# Fitting a nanobody to a CopG-like ribbon-helix-helix protein

This site poses a problem of mixed chemistry. Its helices expose hydrophobic side chains beside acidic and basic ones, so a binder has to cover greasy surface without burying charges that have no partner. The target is a CopG-like ribbon-helix-helix domain-containing protein from Cyanobacteriota, and the binder is a nanobody. All complexes here are models, and the binding outcomes are predicted from them rather than measured.

Target sequence: MIKTATRENQVKLTVSVPPSLHVLLRSWALCEGRELTSVVLQCVELSIRQLKSNGSIPSAAIRNYETACDERLAIGGL

Starting nanobody: QVQLQESGGGLVQAGGSLRLSCAASEHIFIIIAEGWFRQAPGKEREFVAAISYSGRVTYYADSVKGRFTISRDNAKRTQYLQMSSLKPEDTAVYYCAAKGIFAGRKGSEDGLYWGQGTQVTVSS

Computed backbone of the complex, before any changes:
């Protein structure tokens, strides 16, 4: 039984970054009126797209991701 | 920014078939699943079908099960909805949707991207 759309559960990922990088990311977010998290996730997404397109991400990692997506849809839909 | 574009809608007689397509304007990064919703005049938007990123898991609303088939072509960044045995009750605007991992990108607030819709009209 699938609902019209479901919210994806989130997990927290914690990293330490150099202070200067933090300033850049925070300033970027402020200039665009966005949350810091939104800017960081954009950067991660763009990097993953590039690395995936040039084959830099190991196939096993991609397969594990695909399995997770299959399981997610099976229990909750979009 | 990512945009989804539906095509393939139109007017068809009851019992007929149509194939809807949904193409992304650029590569949506890692996505979780894609799907279709529809909305008839005066009714709420309802779920139609979904397919996982791998293509191995599909899910359908009871009202279309056995008549509609969802598929995707990752190389073309396109998903398809094959509709067969169409009924007048299937008349609606059909919207494609994609759920990516990315939140906060322009065109997406929570990783959910929507198309603009394509009209399907089934005459008796």
């Amino acid at each position: 039984m699938i609902k019209t759309a479901t919210r994806e559960n989130q997990v927290k990922l914690t990293v330490s970054v150099p202070p200067s990088l933090h300033v850049l990311l925070r300033s970027w977010a402020l200039c665009e009126g966005r949350e810091l998290t939104s800017v960081v996730l954009q950067c991660v997404e763009l990097s993953i797209r590039q690395l995936k397109s040039n084959g830099s991400i190991p196939s096993a990692a991609i397969r594990n991701y695909e399995t997770a997506c299959d399981e997610r849809l099976a229990i909750g839909g979009l | 920014q990512v945009q989804l574009q539906e095509s393939g809608g139109g007017l068809v007689q009851a019992g007929g078939s149509l194939r809807l397509s949904c193409a992304a304007s650029e590569h949506i990064f890692i996505i979780i699943a894609e799907g279709w919703f529809r909305q008839a005049p005066g009714k709420e938007r309802e779920f139609v079908a979904a397919i996982s990123y791998s293509g191995r898991v599909t899910y359908y609303a009871d009202s279309v099960k056995g008549r509609f088939t969802i598929s995707r072509d990752n190389a073309k960044r396109t998903q398809y909805l094959q509709m067969s045995s169409l009924k007048p009750e299937d008349t609606a605007v059909y919207y494609c949707a994609a759920k990516g991992i990315f939140a906060g990108r322009k065109g997406s607030e929570d990783g959910l991207y929507w198309g603009q819709g394509t009209q399907v009209t089934v005459s008796s």

Numbering is sequential along each chain and follows no antibody scheme. Each trial makes its replacements in the best binder so far, called the template.

## CDR2 and neighboring loops against the target helices

Trial 1 makes the CDR2 replacement S54R, which is predicted to be severely damaging. In the template, S54 rests against target E66 and hydrogen-bonds to target D70. Arginine looks like a natural partner for these acids, yet the variant has no reliable modeled pose. One inference is that fit matters more here than complementary charge.

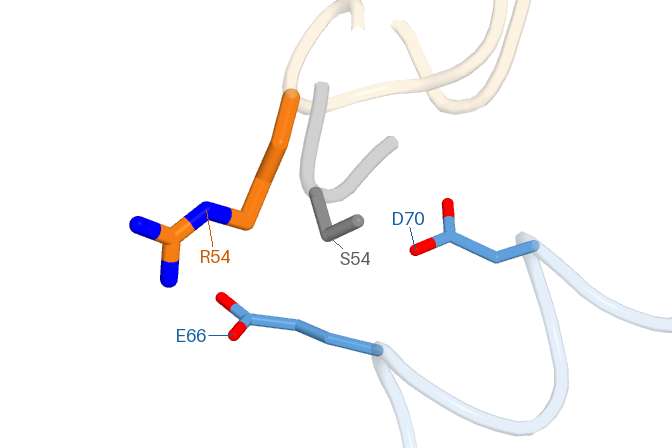
S54R beside target E66 and D70, with the old side chain gray, the new one orange and target residues blue. Dashes in these pictures mark polar contacts in a single prediction; only those that persist from model to model count as bonds in the text.

Trial 2 combines I32N in CDR1 with S52R in CDR2 and is predicted to weaken binding greatly. Binder I32 normally touches target E8, C69 and R72, while S52 hydrogen-bonds to target D70 and lies against L73. The variant cannot be placed with confidence, and either replacement could be responsible.

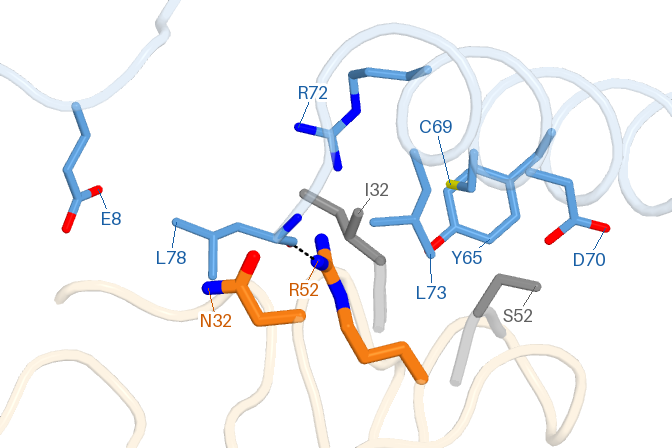
S52R and I32N near target E8, C69, D70, R72 and L73.

In trial 3, Y53R in CDR2 and L112I in CDR3 are predicted to be neutral, so the template stays. Y53 hydrogen-bonds to target K52 and covers Y65, E66 and C69. Arginine still reaches target Y65 and C69 but brings a positive charge near K52. Binder position 112 goes from no stable contact to grazing target T4. CDR1 both gains and loses contacts, so the effects may cancel.

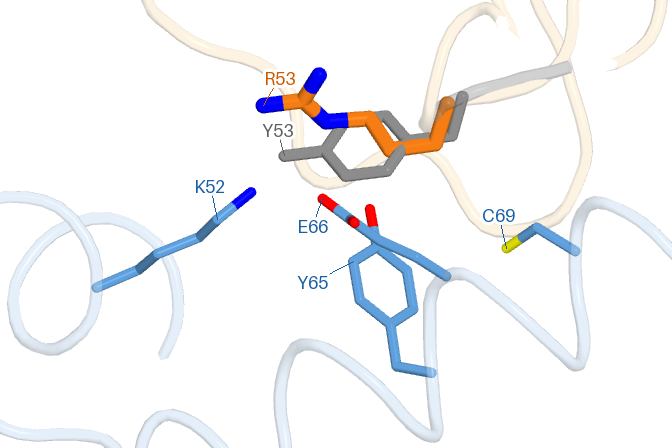
Y53R among target K52, Y65, E66 and C69.

Pairing S52N with the CDR3 replacement A103F in trial 4 is predicted to be highly deleterious. Both enlarge small residues: the serine bonded to target D70, and an alanine that only brushes target S38. Crowding is plausible, but there is no dependable pose to confirm it.

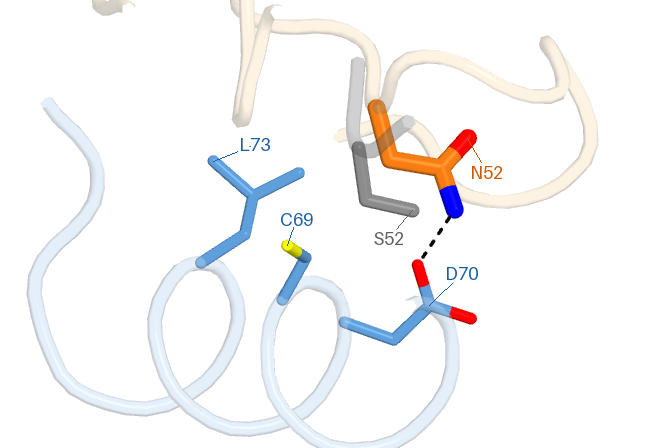
S52N beside target C69, D70 and L73.

## CDR1, the basic patch and adjoining contacts

Trial 5 introduces I28T and I31T in CDR1, and the pair is predicted to be advantageous. I28 has no lasting target contact, whereas T28 hydrogen-bonds to target R49 and sits against both R49 and S53. Binder position 31 keeps its backbone hydrogen bond to target Y65. Elsewhere, binder F102 gains target V44, although I30 loses target I48 and R105 approaches the like-charged target R49. The new hydrogen bond is an appealing explanation, but neither threonine is tested alone. Both enter the template.

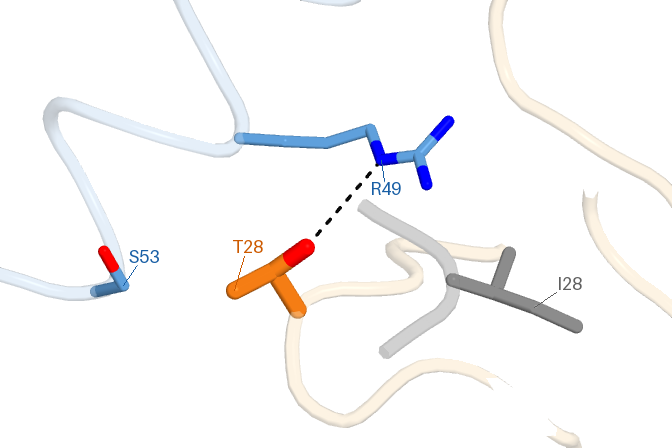
I28T near target R49 and S53, with the old binder laid onto the new pose.

Trial 6, I32V with S52H, is predicted to weaken binding sharply. Valine shortens the side chain touching target C69, and histidine puts a ring where serine meets target D70 and L73. No convincing complex emerges to separate their effects.

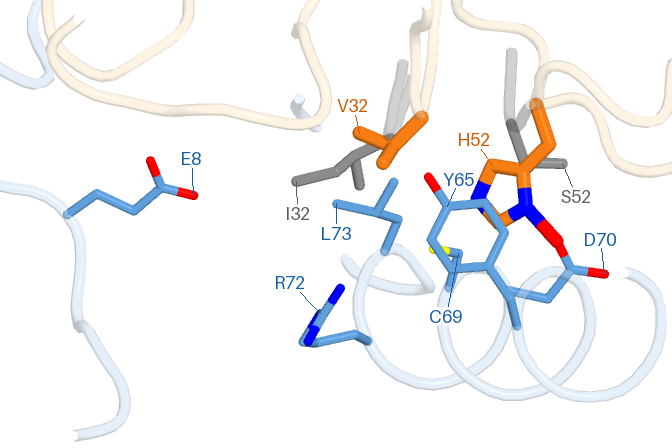
S52H and I32V near target Y65, C69, D70 and L73.

For trial 7, S52G plus F102K in CDR3 is predicted to be very damaging. Glycine removes the hydroxyl that bonds to target D70. Lysine puts a charge in place of a ring covering target L41, V44, E45 and I48, a mostly hydrophobic patch. Either loss could explain why the binder finds no trustworthy pose.

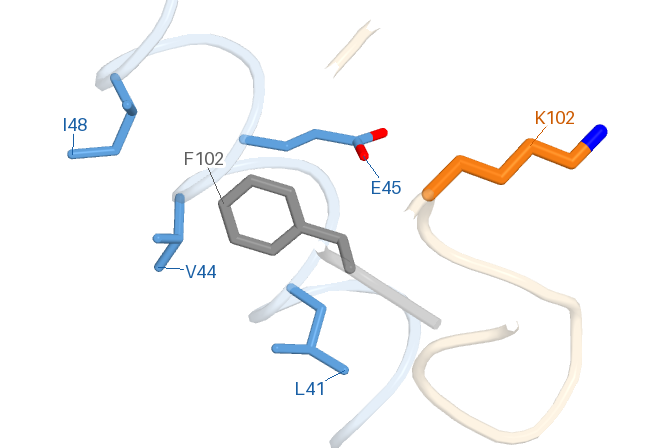
F102K against target L41, V44, E45 and I48.

Trial 8 tests I32Q alone, which is predicted to strengthen binding and is carried forward. Glutamine touches target C69 just as isoleucine does, so the local contact does not explain the gain. Around it, binder I30 recovers target I48, R56 adds a salt bridge to target E66, and Y59 reaches target I2, while binder S52 and Y53 lose some packing. The benefit may come from the way neighboring residues settle.

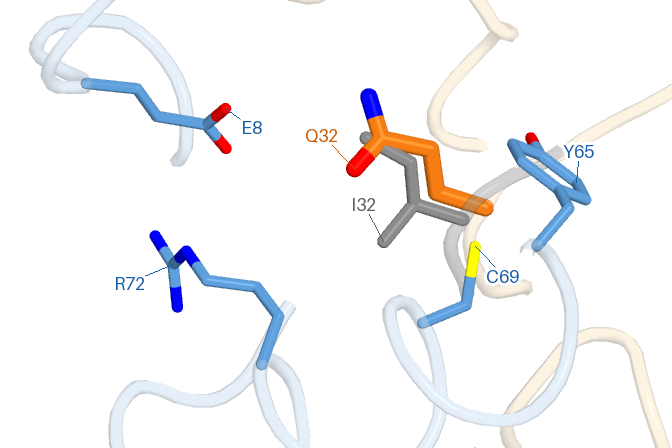
I32Q among target E8, Y65, C69 and R72.

## CDR2, CDR3 and the leucine patches

Trial 9 makes A50S and R56G in CDR2, a combination predicted to be deleterious. A50 contacts target L73 and L78, but serine keeps only L78. R56 forms salt bridges with target E66 and D70, whereas glycine hardly reaches D70. New contacts, including a hydrogen bond from binder Y59 to the backbone of target A74, apparently do not make up for these losses.

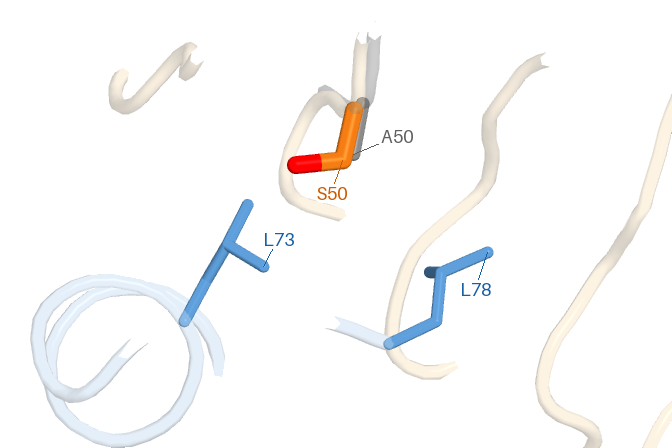
A50S beside target L73 and L78.

In trial 10, S52L and F102L together are predicted to weaken binding drastically. Leucine at 52 cannot hydrogen-bond to target D70, and leucine at 102 offers less surface to target L41, V44 and E45. Without a credible pose, this trial alone cannot say which matters.

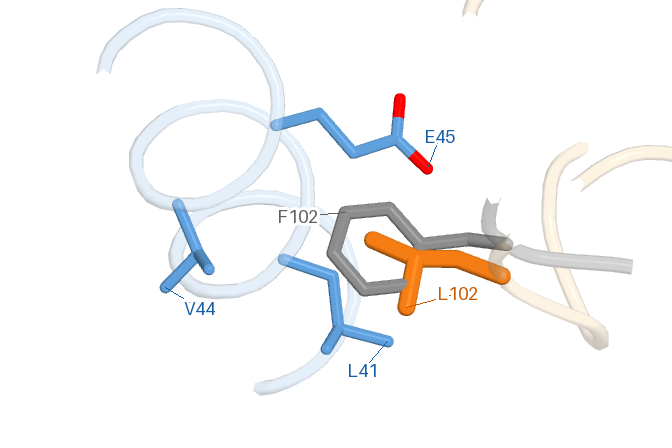
F102L against target L41, V44 and E45.

Trial 11 couples E34V in CDR1 with S52N and is predicted to be strongly deleterious. E34 only skims target L78, while S52 bonds to target D70, and the variant's placement is uncertain. Asparagine at 52 has now fared badly with two different partners, which casts suspicion on it.

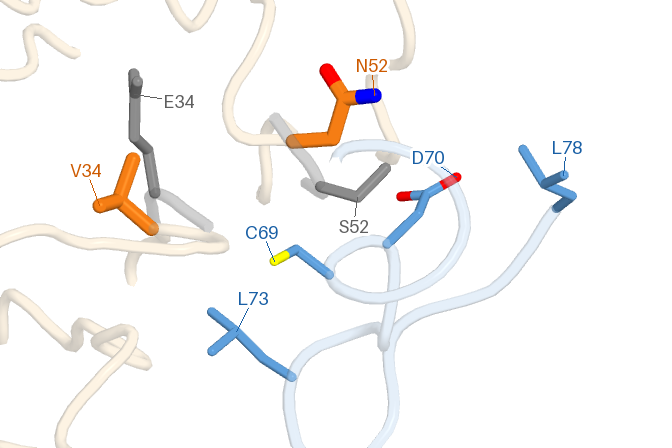
S52N and E34V near target C69, D70, L73 and L78.

Trial 12 couples F102L with K106S, both in CDR3, and is predicted to be beneficial. The pair joins the template. L102 keeps target L41 and E45 but gives up V44, and neither residue at binder position 106 holds a steady contact. The contacts therefore leave the gain unexplained. Still, leucine can evidently serve at 102, which points to S52L as the likelier problem in trial 10.

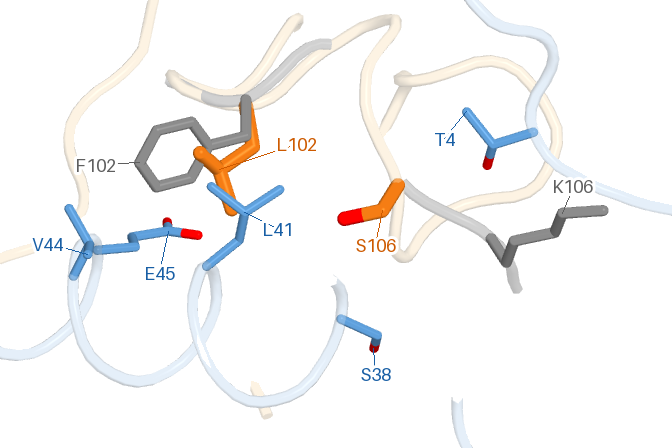
F102L and K106S with target T4, S38, L41, V44 and E45.

## CDR1 and CDR2 from the basic patch to the target's tail

The single replacement T31D in trial 13 is predicted to be severely damaging. T31 hydrogen-bonds through its backbone to target Y65. Aspartate instead leans on that tyrosine and forms a salt bridge with target K52. The pose shifts, binder T28 loses its hydrogen bond to target R49, and I30 leaves target I48 and R49. The new charge pair seems to come at the expense of the loop's existing fit.

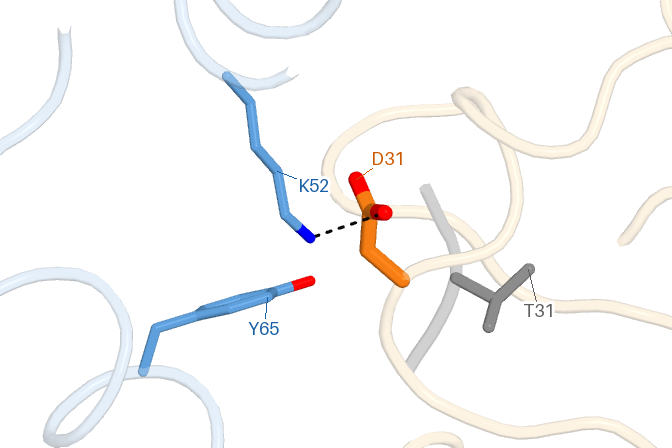
T31D beside target K52 and Y65.

Trial 14, G35I in CDR1 with S54N, is predicted to weaken binding substantially. Locally little looks amiss: isoleucine makes fuller contact with target L78 than glycine does, and asparagine retains the serine's contacts with target E66 and D70. However, the binder moves, separating A33 from target L73 and framework F37 from target L78, and breaking the T28 bond to target R49. Added bulk at either position may cause the shift.

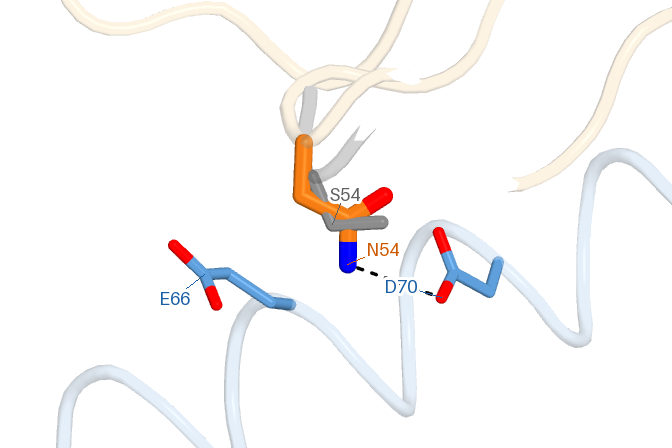
S54N beside target E66 and D70.

A50W, in trial 15, is predicted to be damaging. Tryptophan touches the same target leucines as alanine, L73 and L78. Despite some new packing elsewhere, binder A33 and F37 lose their hold on those leucines, and T28 loses its hydrogen bond to target R49. The large ring probably displaces neighbors that already cover this patch.

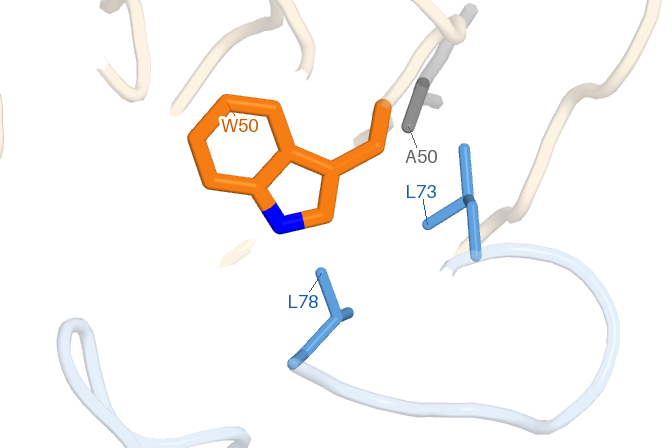
A50W against target L73 and L78.

Trial 16 makes I30F in CDR1, which is predicted to weaken binding. I30 nestles among target I48, R49, K52 and Y65, and phenylalanine keeps all but R49. Other contacts form, but the T28 hydrogen bond disappears again, as does the packing of A33 on target L73 and Y53 on target Y65. Shape appears to matter here as well as hydrophobicity.

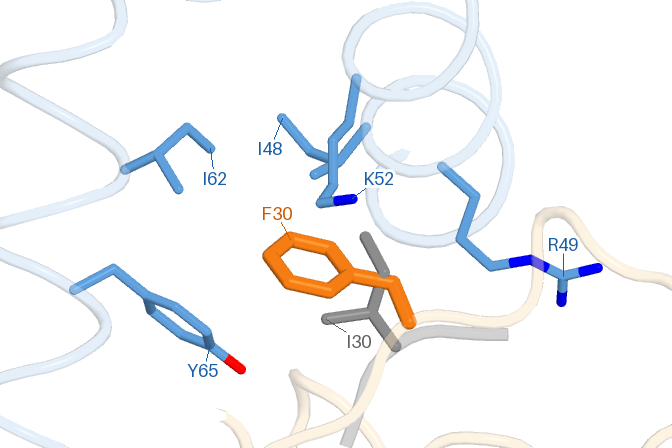
I30F among target I48, R49, K52, I62 and Y65.

## The whole interface

The best design comes from trial 12 and carries I28T, I31T, I32Q, F102L and K106S. Together these replacements are predicted to be highly advantageous over the start, and the interface is modeled with confidence.

Final nanobody: QVQLQESGGGLVQAGGSLRLSCAASEHTFITQAEGWFRQAPGKEREFVAAISYSGRVTYYADSVKGRFTISRDNAKRTQYLQMSSLKPEDTAVYYCAAKGILAGRSGSEDGLYWGQGTQVTVSS

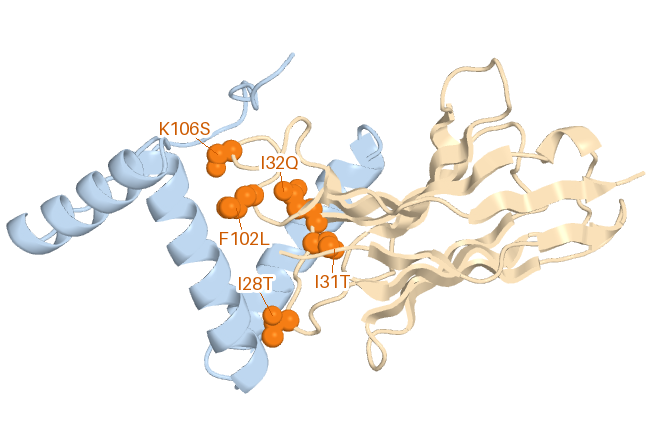
The final complex, with the target pale blue, the binder pale orange and side chains that differ from the start as orange spheres.

In CDR1, the predictions favor T28 hydrogen-bonding to target R49, isoleucine at 30 against target I48 and Y65, an uncharged residue at 31 that keeps its backbone bond to target Y65, and glutamine at 32 beside target C69.

At the target's acidic E66 and D70, they favor small hydroxyls at binder positions 52 and 54, with R56 supplying the positive charge. Every variant lacking S52 fares far worse, although that residue is never replaced alone. Target L73 and L78 suit the binder's small A33 and A50 alongside F37, and the patch around target L41 suits a hydrophobic residue such as leucine at 102.

The predictions argue against extra bulk at binder positions 30, 50, 52 and 54, and against adding a charge at 31 or 54 simply because an opposite charge lies nearby.